Interviewer: The target is a Zn-ribbon protein from Bordetella ansorpii, annotated as a probable nucleic-acid binder.

Target sequence: MSYDKPMPLIDVWNRPFWEACREGRLIAQKCLQSGEVWFPPAPISPVSRTEQWEWVHLSGMGRVASWVVFHKGYFKGFSAELPYVVAQIDLQEGPSLLSNLIDVEASEITTGMPVEVVFQNAAEGMLIPCFKKRKDAA

Starting nanobody: QVQLQESGGGLVQAGGSLRLSCAVSGIFSIFDWSYWYRQAPGKQRELVAIITSDDGTFYADSAKGRFTISRDNTKNTVYLQMDNLKPEDTAVYYCNAEVLFLQYWGQGTQVTVSS

Structure prediction before any mutation:
């Protein structure tokens, strides 16, 4: 019944990211100097080390690079979801991120498996990006 | 469960140094980024430093040149070396790690810098 996981931290540099999540959109920062897109949100570009960056829309599409299946509750609030999968997702636009891979049997997961973002409810009206298997056109 | 435990705070005279430690239990290698934040009385919590999984570092302007974030993966510990401390650095310092977009916090350690 109650939400038992930690909440995301919102600060000035990542507020637009969380607002976009509430609208079902995945966004990231792009360095104006190099054109590189990075993740997670940060106050300055990790490439140029300046504030010369902009928000860009991401497709939410990616592929599984690696994953771990957890059979024990190492993270607060995940005990009811065991076993759960934490995956490194290589996004189509270049950056990688760690997320929960849902609605998949562990035996189905392969390197390069196509996935897409889905947003799940947290508390206080926040939505958290997770990923699910994407059914590509054959 | 993942737990973060800060230590190394205390009372120090202006110009002095402290080294804060954040011991992380559980599956440390899954963390992408680790953070130090601080909160002074009556102020909003503010970012101090970030260290990435590939040892990239970022510092708030108030910390640049005086503070150094580092990590020892063999001890699952993140450090904040604070040099040339000023009374304005007085705050509770928190370590933080991000897992699945969720922030996991330690309980904080008090740093008090006397003039």
């Amino acid at each position: 019944m109650s939400y038992d996981k930690p909440m995301p931290l919102i600060d000035v540099w990542n507020r637009p990211f969380w607002e976009a999540c509430r609208e079902g959109r995945l966004i990231a920062q792009k360095c104006l100097q190099s054109g590189e897109v990075w993740f997670p949100p940060a106050p300055i570009s990790p490439v140029s080390r300046t504030e010369q960056w902009e928000w860009v829309h991401l497709s939410g599409m990616g592929r599984v690079a690696s994953w771990v299946v957890f059979h024990k509750g190492y993270f607060k609030g995940f005990s009811a979801e065991l076993p759960y999968v934490v995956a490194q997702i290589d996004l189509q636009e270049g950056p990688s991120l760690l997320s929960n891979l849902i609605d998949v049997e562990a035996s189905e997961i392969t390197t390069g498996m196509p996935v897409e973002v889905v947003f799940q409810n947290a508390a206080e009206g926040m939505l958290i990006p997770c990923f699910k298997k994407r059914k590509d056109a054959a | 469960q993942v737990q973060l435990q800060e230590s190394g705070g205390g009372l120090v005279q202006a110009g002095g140094s402290l080294r804060l430690s954040c011991a992380v239990s559980g599956i440390f290698s899954i963390f992408d980024w680790s953070y130090w934040y601080r909160q002074a009385p009556g102020k909003q919590r503010e970012l101090v430093a970030i260290i990435t999984s590939d040892d990239g570092t970022f510092y708030a302007d108030s910390a640049k040149g005086r503070f150094t974030i580092s990590r020892d993966n063999t001890k699952n510990t993140v450090y904040l070396q604070m040099d040339n401390l000023k009374p304005e650095d007085t705050a509770v310092y928190y370590c933080n790690a991000e897992v699945l977009f969720l922030q996991y916090w330690g309980q904080g350690t008090q740093v008090t810098v006397s003039s």

Designer: All structures and binding effects here are model predictions, not experimental findings.

Interviewer: Numbering each chain sequentially, is the nanobody with W33Y in CDR1 predicted to bind more strongly or more weakly?

Designer: More strongly. Tyrosine keeps tryptophan's packing against target P40 and A42 and adds a hydrogen bond to the P40 backbone, which may explain the gain. This variant becomes the baseline.

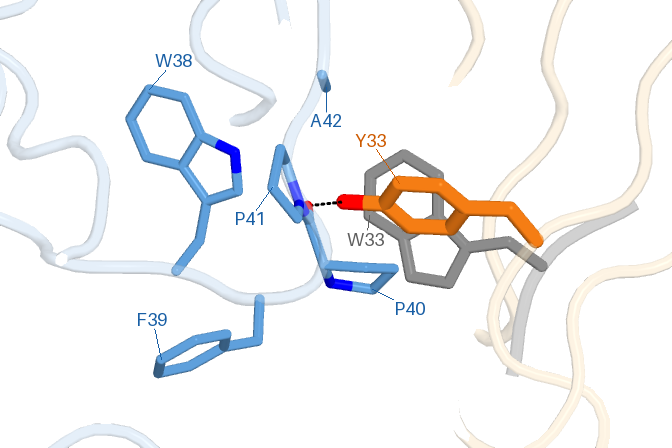
W33Y beside target F39, P40 and A42, with the old side chain gray, the new one orange and target residues blue. The close-ups each come from a single predicted structure, whose polar contacts are dashed; some don't hold up in repeat predictions, and the text doesn't count them.

Interviewer: How would I30W in CDR1 with F58W in CDR2 change the interaction?

Designer: It likely wouldn't, so the baseline stays. W30 still meets target F70 and V86, trading F75 for V68 and L98, while W58 keeps target P43 and I44. The larger rings seem tolerated together, without benefit.

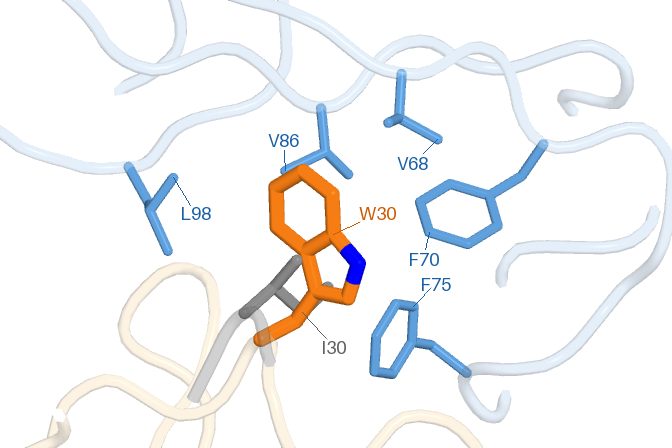
I30W among target V68, F70, F75, V86 and L98.

Interviewer: Is the interaction likely to be reinforced by G56R in CDR2 with Q103H in CDR3?

Designer: Yes, likely reinforced, and both carry forward. Glycine only grazes target R49, whereas arginine reaches P46 and forms a salt bridge with E36. H103 retains target P8 and L9 and adds a backbone-to-backbone hydrogen bond with M7. Either mutation could be responsible, and the gain comes despite binder Y33 losing its hydrogen bond.

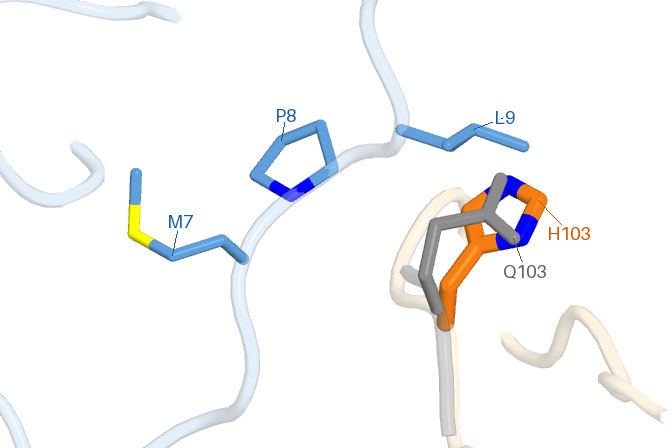
Q103H alongside target M7, P8 and L9.

Interviewer: Do I50M in CDR2 and F101K in CDR3 reduce affinity?

Designer: Yes, predicted affinity falls sharply, so neither is kept. In the baseline, I50 touches target A42, and F101 nestles among target F17, W18, L97 and P129. Burying a charge there is plausibly costly, but the variant has no reliable placement, so its contacts can't settle the cause.

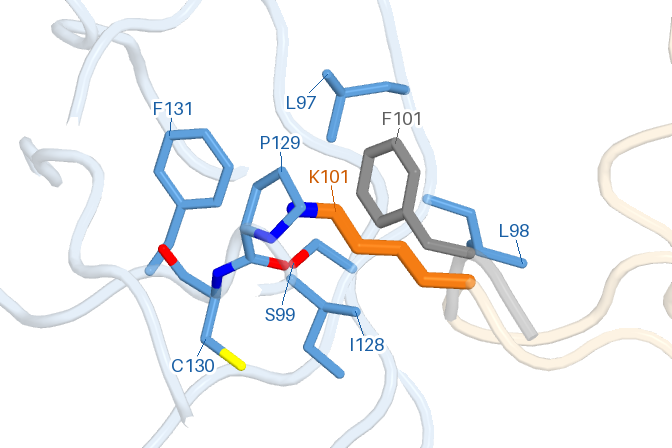
F101K, overlaid on the earlier design's pose, near target L97, I128 and P129.

Interviewer: Do D32A in CDR1 and S53Y in CDR2 make a stronger predicted binder or a weaker one?

Designer: A stronger one, and the new baseline. Position 32 only brushes target L98 either way. Serine 53 has no stable contact, but tyrosine lies against target Q88, L97 and L98 and hydrogen-bonds to the L97 backbone. Binder R56 also gains a bond to the target's F39 backbone. The added aromatic surface is an appealing explanation, though removing aspartate's charge could contribute.

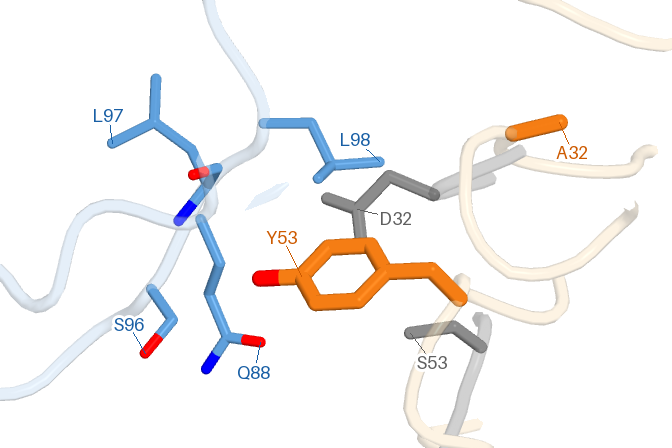
S53Y and D32A near target Q88, L97 and L98.

Interviewer: How would F58G with V99L in CDR3 affect binding?

Designer: They are expected to weaken it greatly, and are dropped. F58 covers target W38, P40, A42 and P46, while glycine just skims I44, S45 and P46, and the nanobody shifts. Position 99 meets target F75 either way, so I suspect the missing ring.

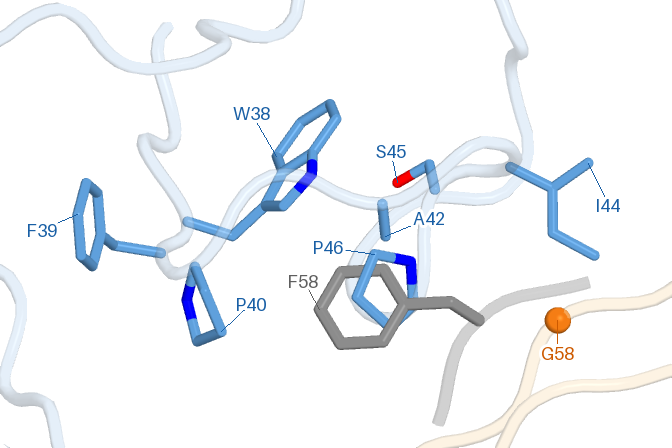
F58G by target W38, P40, A42 and P46.

Interviewer: Would I50V with F101Q reinforce the interaction?

Designer: No, it is likely to be severely undermined, so the baseline holds. The shorter valine loses target P40. Glutamine keeps target W18 and P129 and hydrogen-bonds to the L98 backbone, but gives up I128. The new bond apparently cannot repay the combined loss of nonpolar packing.

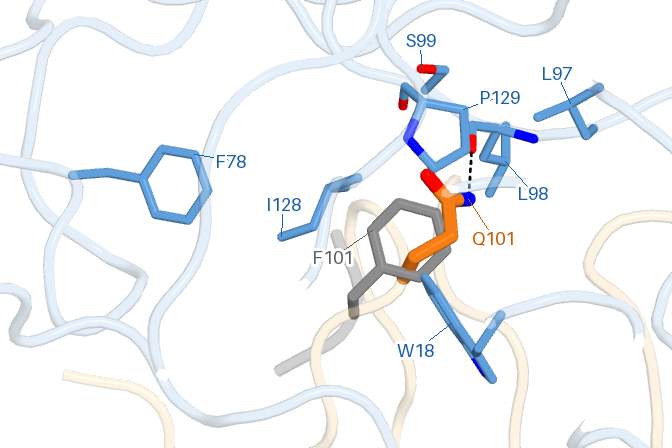
F101Q near target W18, L98, I128 and P129.

Interviewer: Do S29I in CDR1 and L102I in CDR3 lower affinity?

Designer: No, predicted affinity rises, and both join the baseline. Position 29 has no lasting target contact before or after, and position 102 sits against target P6 and F75 either way. Binder Y53 even loses its hydrogen bond. The contacts don't explain this gain.

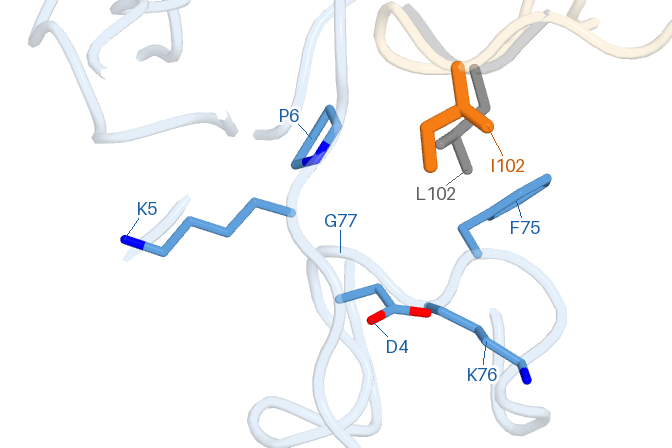
L102I beside target P6 and F75.

Interviewer: Which describes the variant with F31Y and Y33R in CDR1, a stronger binder or a weaker one?

Designer: A far weaker one in the prediction, so we leave it. Position 31 keeps target V68 and F70. By now, baseline Y33 touches target F39, P40 and L98 and hydrogen-bonds to the L98 backbone. Arginine retains only F39 and P40. A flexible, charged side chain may suit this nonpolar patch poorly, though the hydroxyl added at 31 could also hurt.

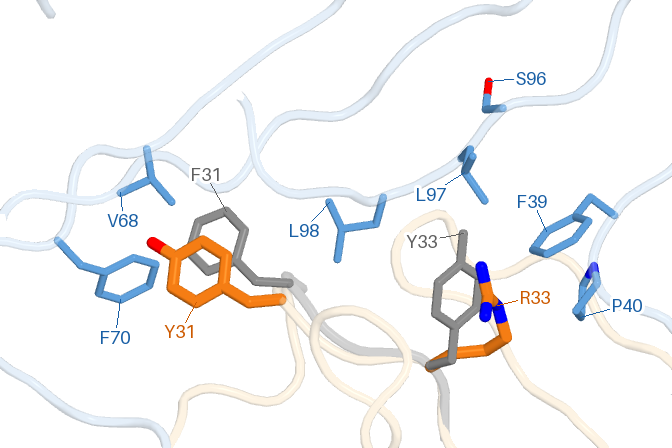
Y33R and F31Y with target F39, P40, V68, F70 and L98.

Interviewer: What would I50M with L100Y in CDR3 do to the interaction?

Designer: The model has them weakening it greatly, and neither stays. Methionine preserves the contact with target P40. Tyrosine keeps target S99 and N100 but leaves Y84 and V86 for F78, I128 and C130. Binder Y37 also loses its hold on target L9 and D11. The ring may be too large for leucine's place, but methionine's share is unresolved.

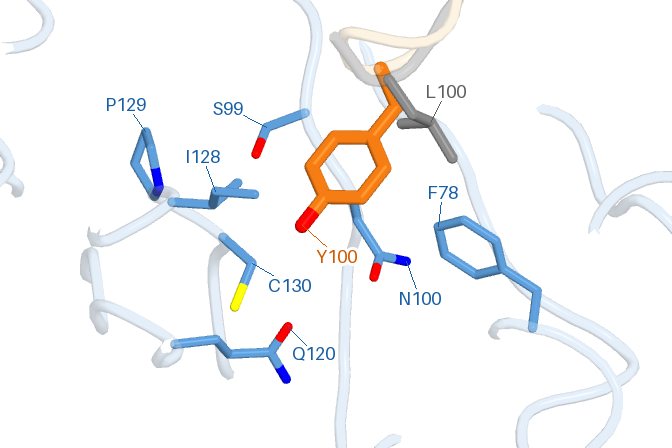
L100Y among target F78, S99, N100, I128 and C130.

Interviewer: Is R56T alone likely to reinforce binding?

Designer: No, likely to undermine it, so arginine stays. R56 hydrogen-bonds to the target's F39 backbone, while threonine makes no consistent contact. It is probably too short to reach.

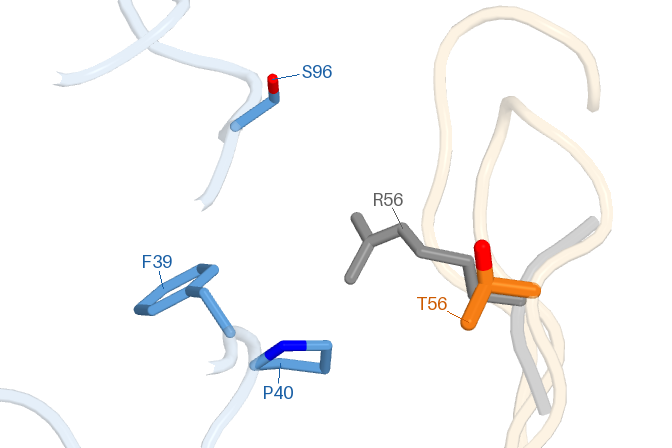
R56T near target F39 and P40.

Interviewer: Do Y53Q and F101M cost affinity?

Designer: Yes, computed affinity drops steeply, and the baseline stands. Glutamine keeps target Q88 and L98 but loses L97. Methionine touches target W18, I128 and P129, just as phenylalanine does. Flexible chains may fill these sites less snugly than rings, though the pair doesn't reveal which loss matters more.

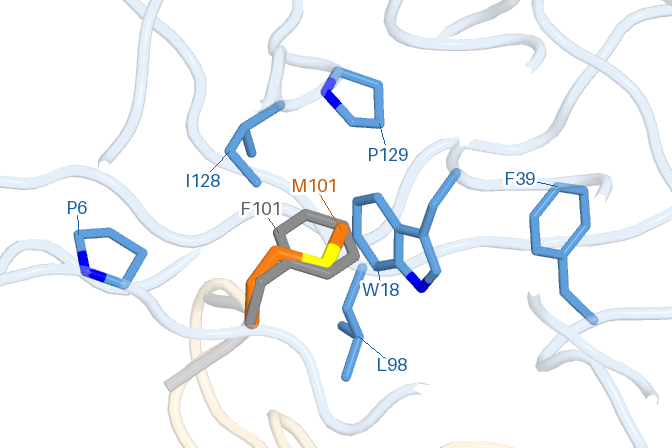
F101M against target W18, I128 and P129.

Interviewer: Is the I50Y variant expected to be stronger or weaker?

Designer: Much weaker, so isoleucine remains. Tyrosine keeps target P40, adds A42 and hydrogen-bonds to the P40 backbone. But binder F58 loses target W38 and P40, binder Y37 loses its bond to target D11, and binder K64 comes close to the similarly charged target R49. The extra bulk seems to gain local contacts at its neighbors' expense.

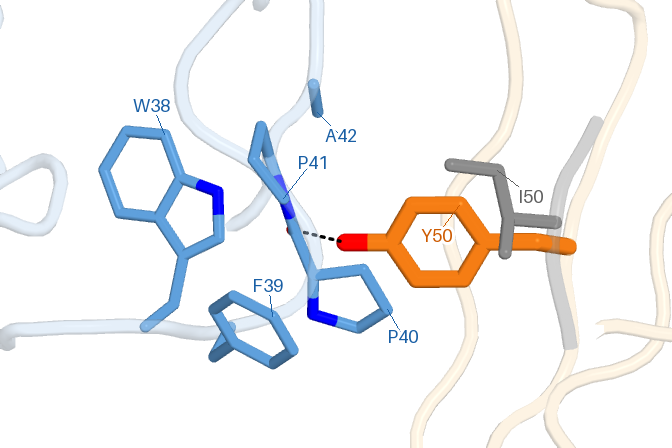
I50Y beside target W38, P40 and A42.

Interviewer: How would I27Y in CDR1 with F58D alter the interaction?

Designer: They would weaken it greatly, by prediction, and are set aside. Tyrosine reaches target F75, where isoleucine has no firm contact. Aspartate, however, loses target W38 and P40 and only grazes A42, I44 and P46. A small, charged group seems a poor cover for that proline-rich surface.

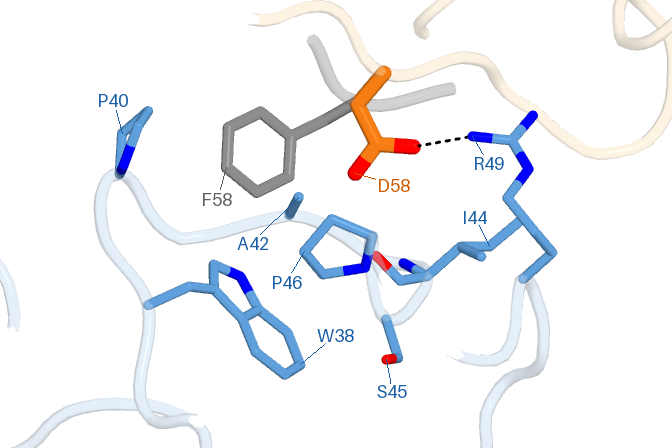
F58D near target W38, P40, A42 and P46.

Interviewer: Would R56T together with F58R reinforce binding?

Designer: No, it is likely to be badly undermined, so nothing carries forward. T56 again loses the bond to target F39. R58 keeps target W38 and P46 but not P40 or A42. The fall exceeds that with R56T alone, suggesting that arginine's long chain cannot substitute for the ring at 58.

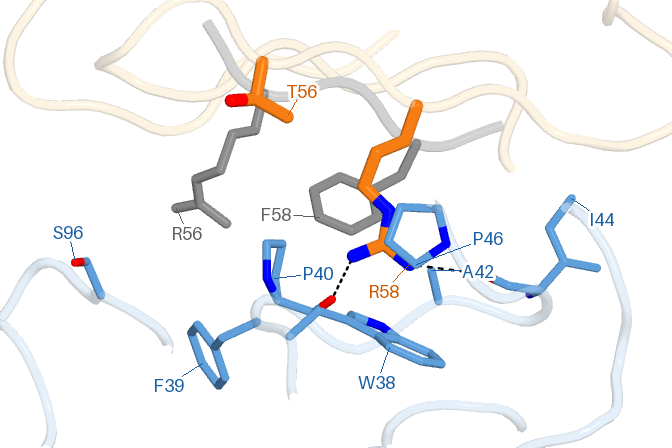
F58R and R56T with target W38, F39, P40, A42 and P46.

Interviewer: Does F58Y reduce affinity?

Designer: Yes, predicted affinity decreases, and phenylalanine stays. Tyrosine keeps target W38, P40, A42 and P46 and adds a hydrogen bond to the F39 backbone, so the contacts don't account for the loss. Stripping water from the hydroxyl might cost more than the bond returns.

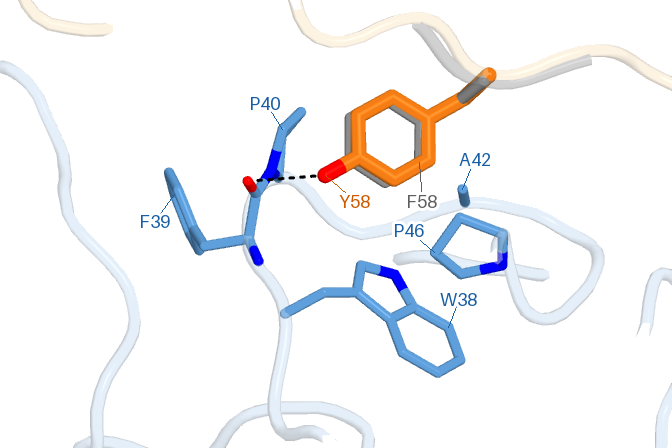
F58Y against target W38, F39, P40, A42 and P46.

Interviewer: Which design comes out best overall?

Designer: The baseline carrying S29I, D32A, W33Y, S53Y, G56R, L102I and Q103H. It is predicted to bind far better than the start, with a confidently modelled interface.

Final nanobody: QVQLQESGGGLVQAGGSLRLSCAVSGIFIIFAYSYWYRQAPGKQRELVAIITYDDRTFYADSAKGRFTISRDNTKNTVYLQMDNLKPEDTAVYYCNAEVLFIHYWGQGTQVTVSS

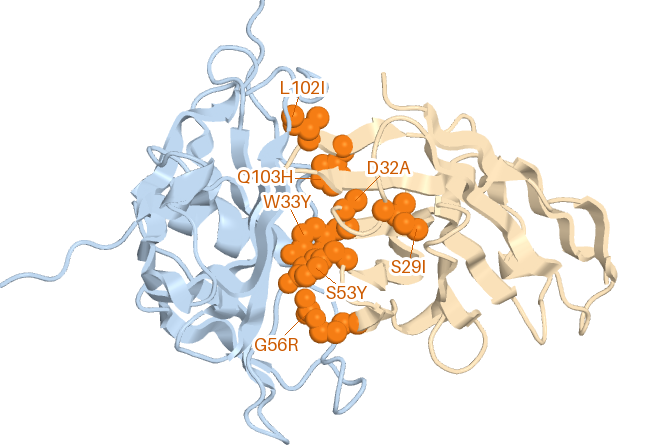
The final complex, with the target pale blue, the binder pale orange and side chains that differ from the start as orange spheres.

Interviewer: What does this target want from a binder?

Designer: The predictions favor closely fitted nonpolar packing, supported by hydrogen bonds to the target's backbone. Around the target loop from W38 to P46, they favor tyrosine at binder position 33, compact isoleucine at 50, far-reaching arginine at 56 and phenylalanine at 58. Single mutations support those choices most directly.

On evidence from paired mutations, they also favor binder Y53 against target Q88, L97 and L98, L100 against target Y84 and V86, and F101 against target W18, I128 and P129. Binder I102 and H103 cover target P6 and L9, and framework Y37 and L47 meet target D11 and W13.

The predictions argue against extra bulk at 50, shortening 56, and probably against removing the rings at 33, 58 or 101 or putting charges there. An added hydrogen bond is no guarantee of better predicted binding, especially when it disturbs the packing nearby.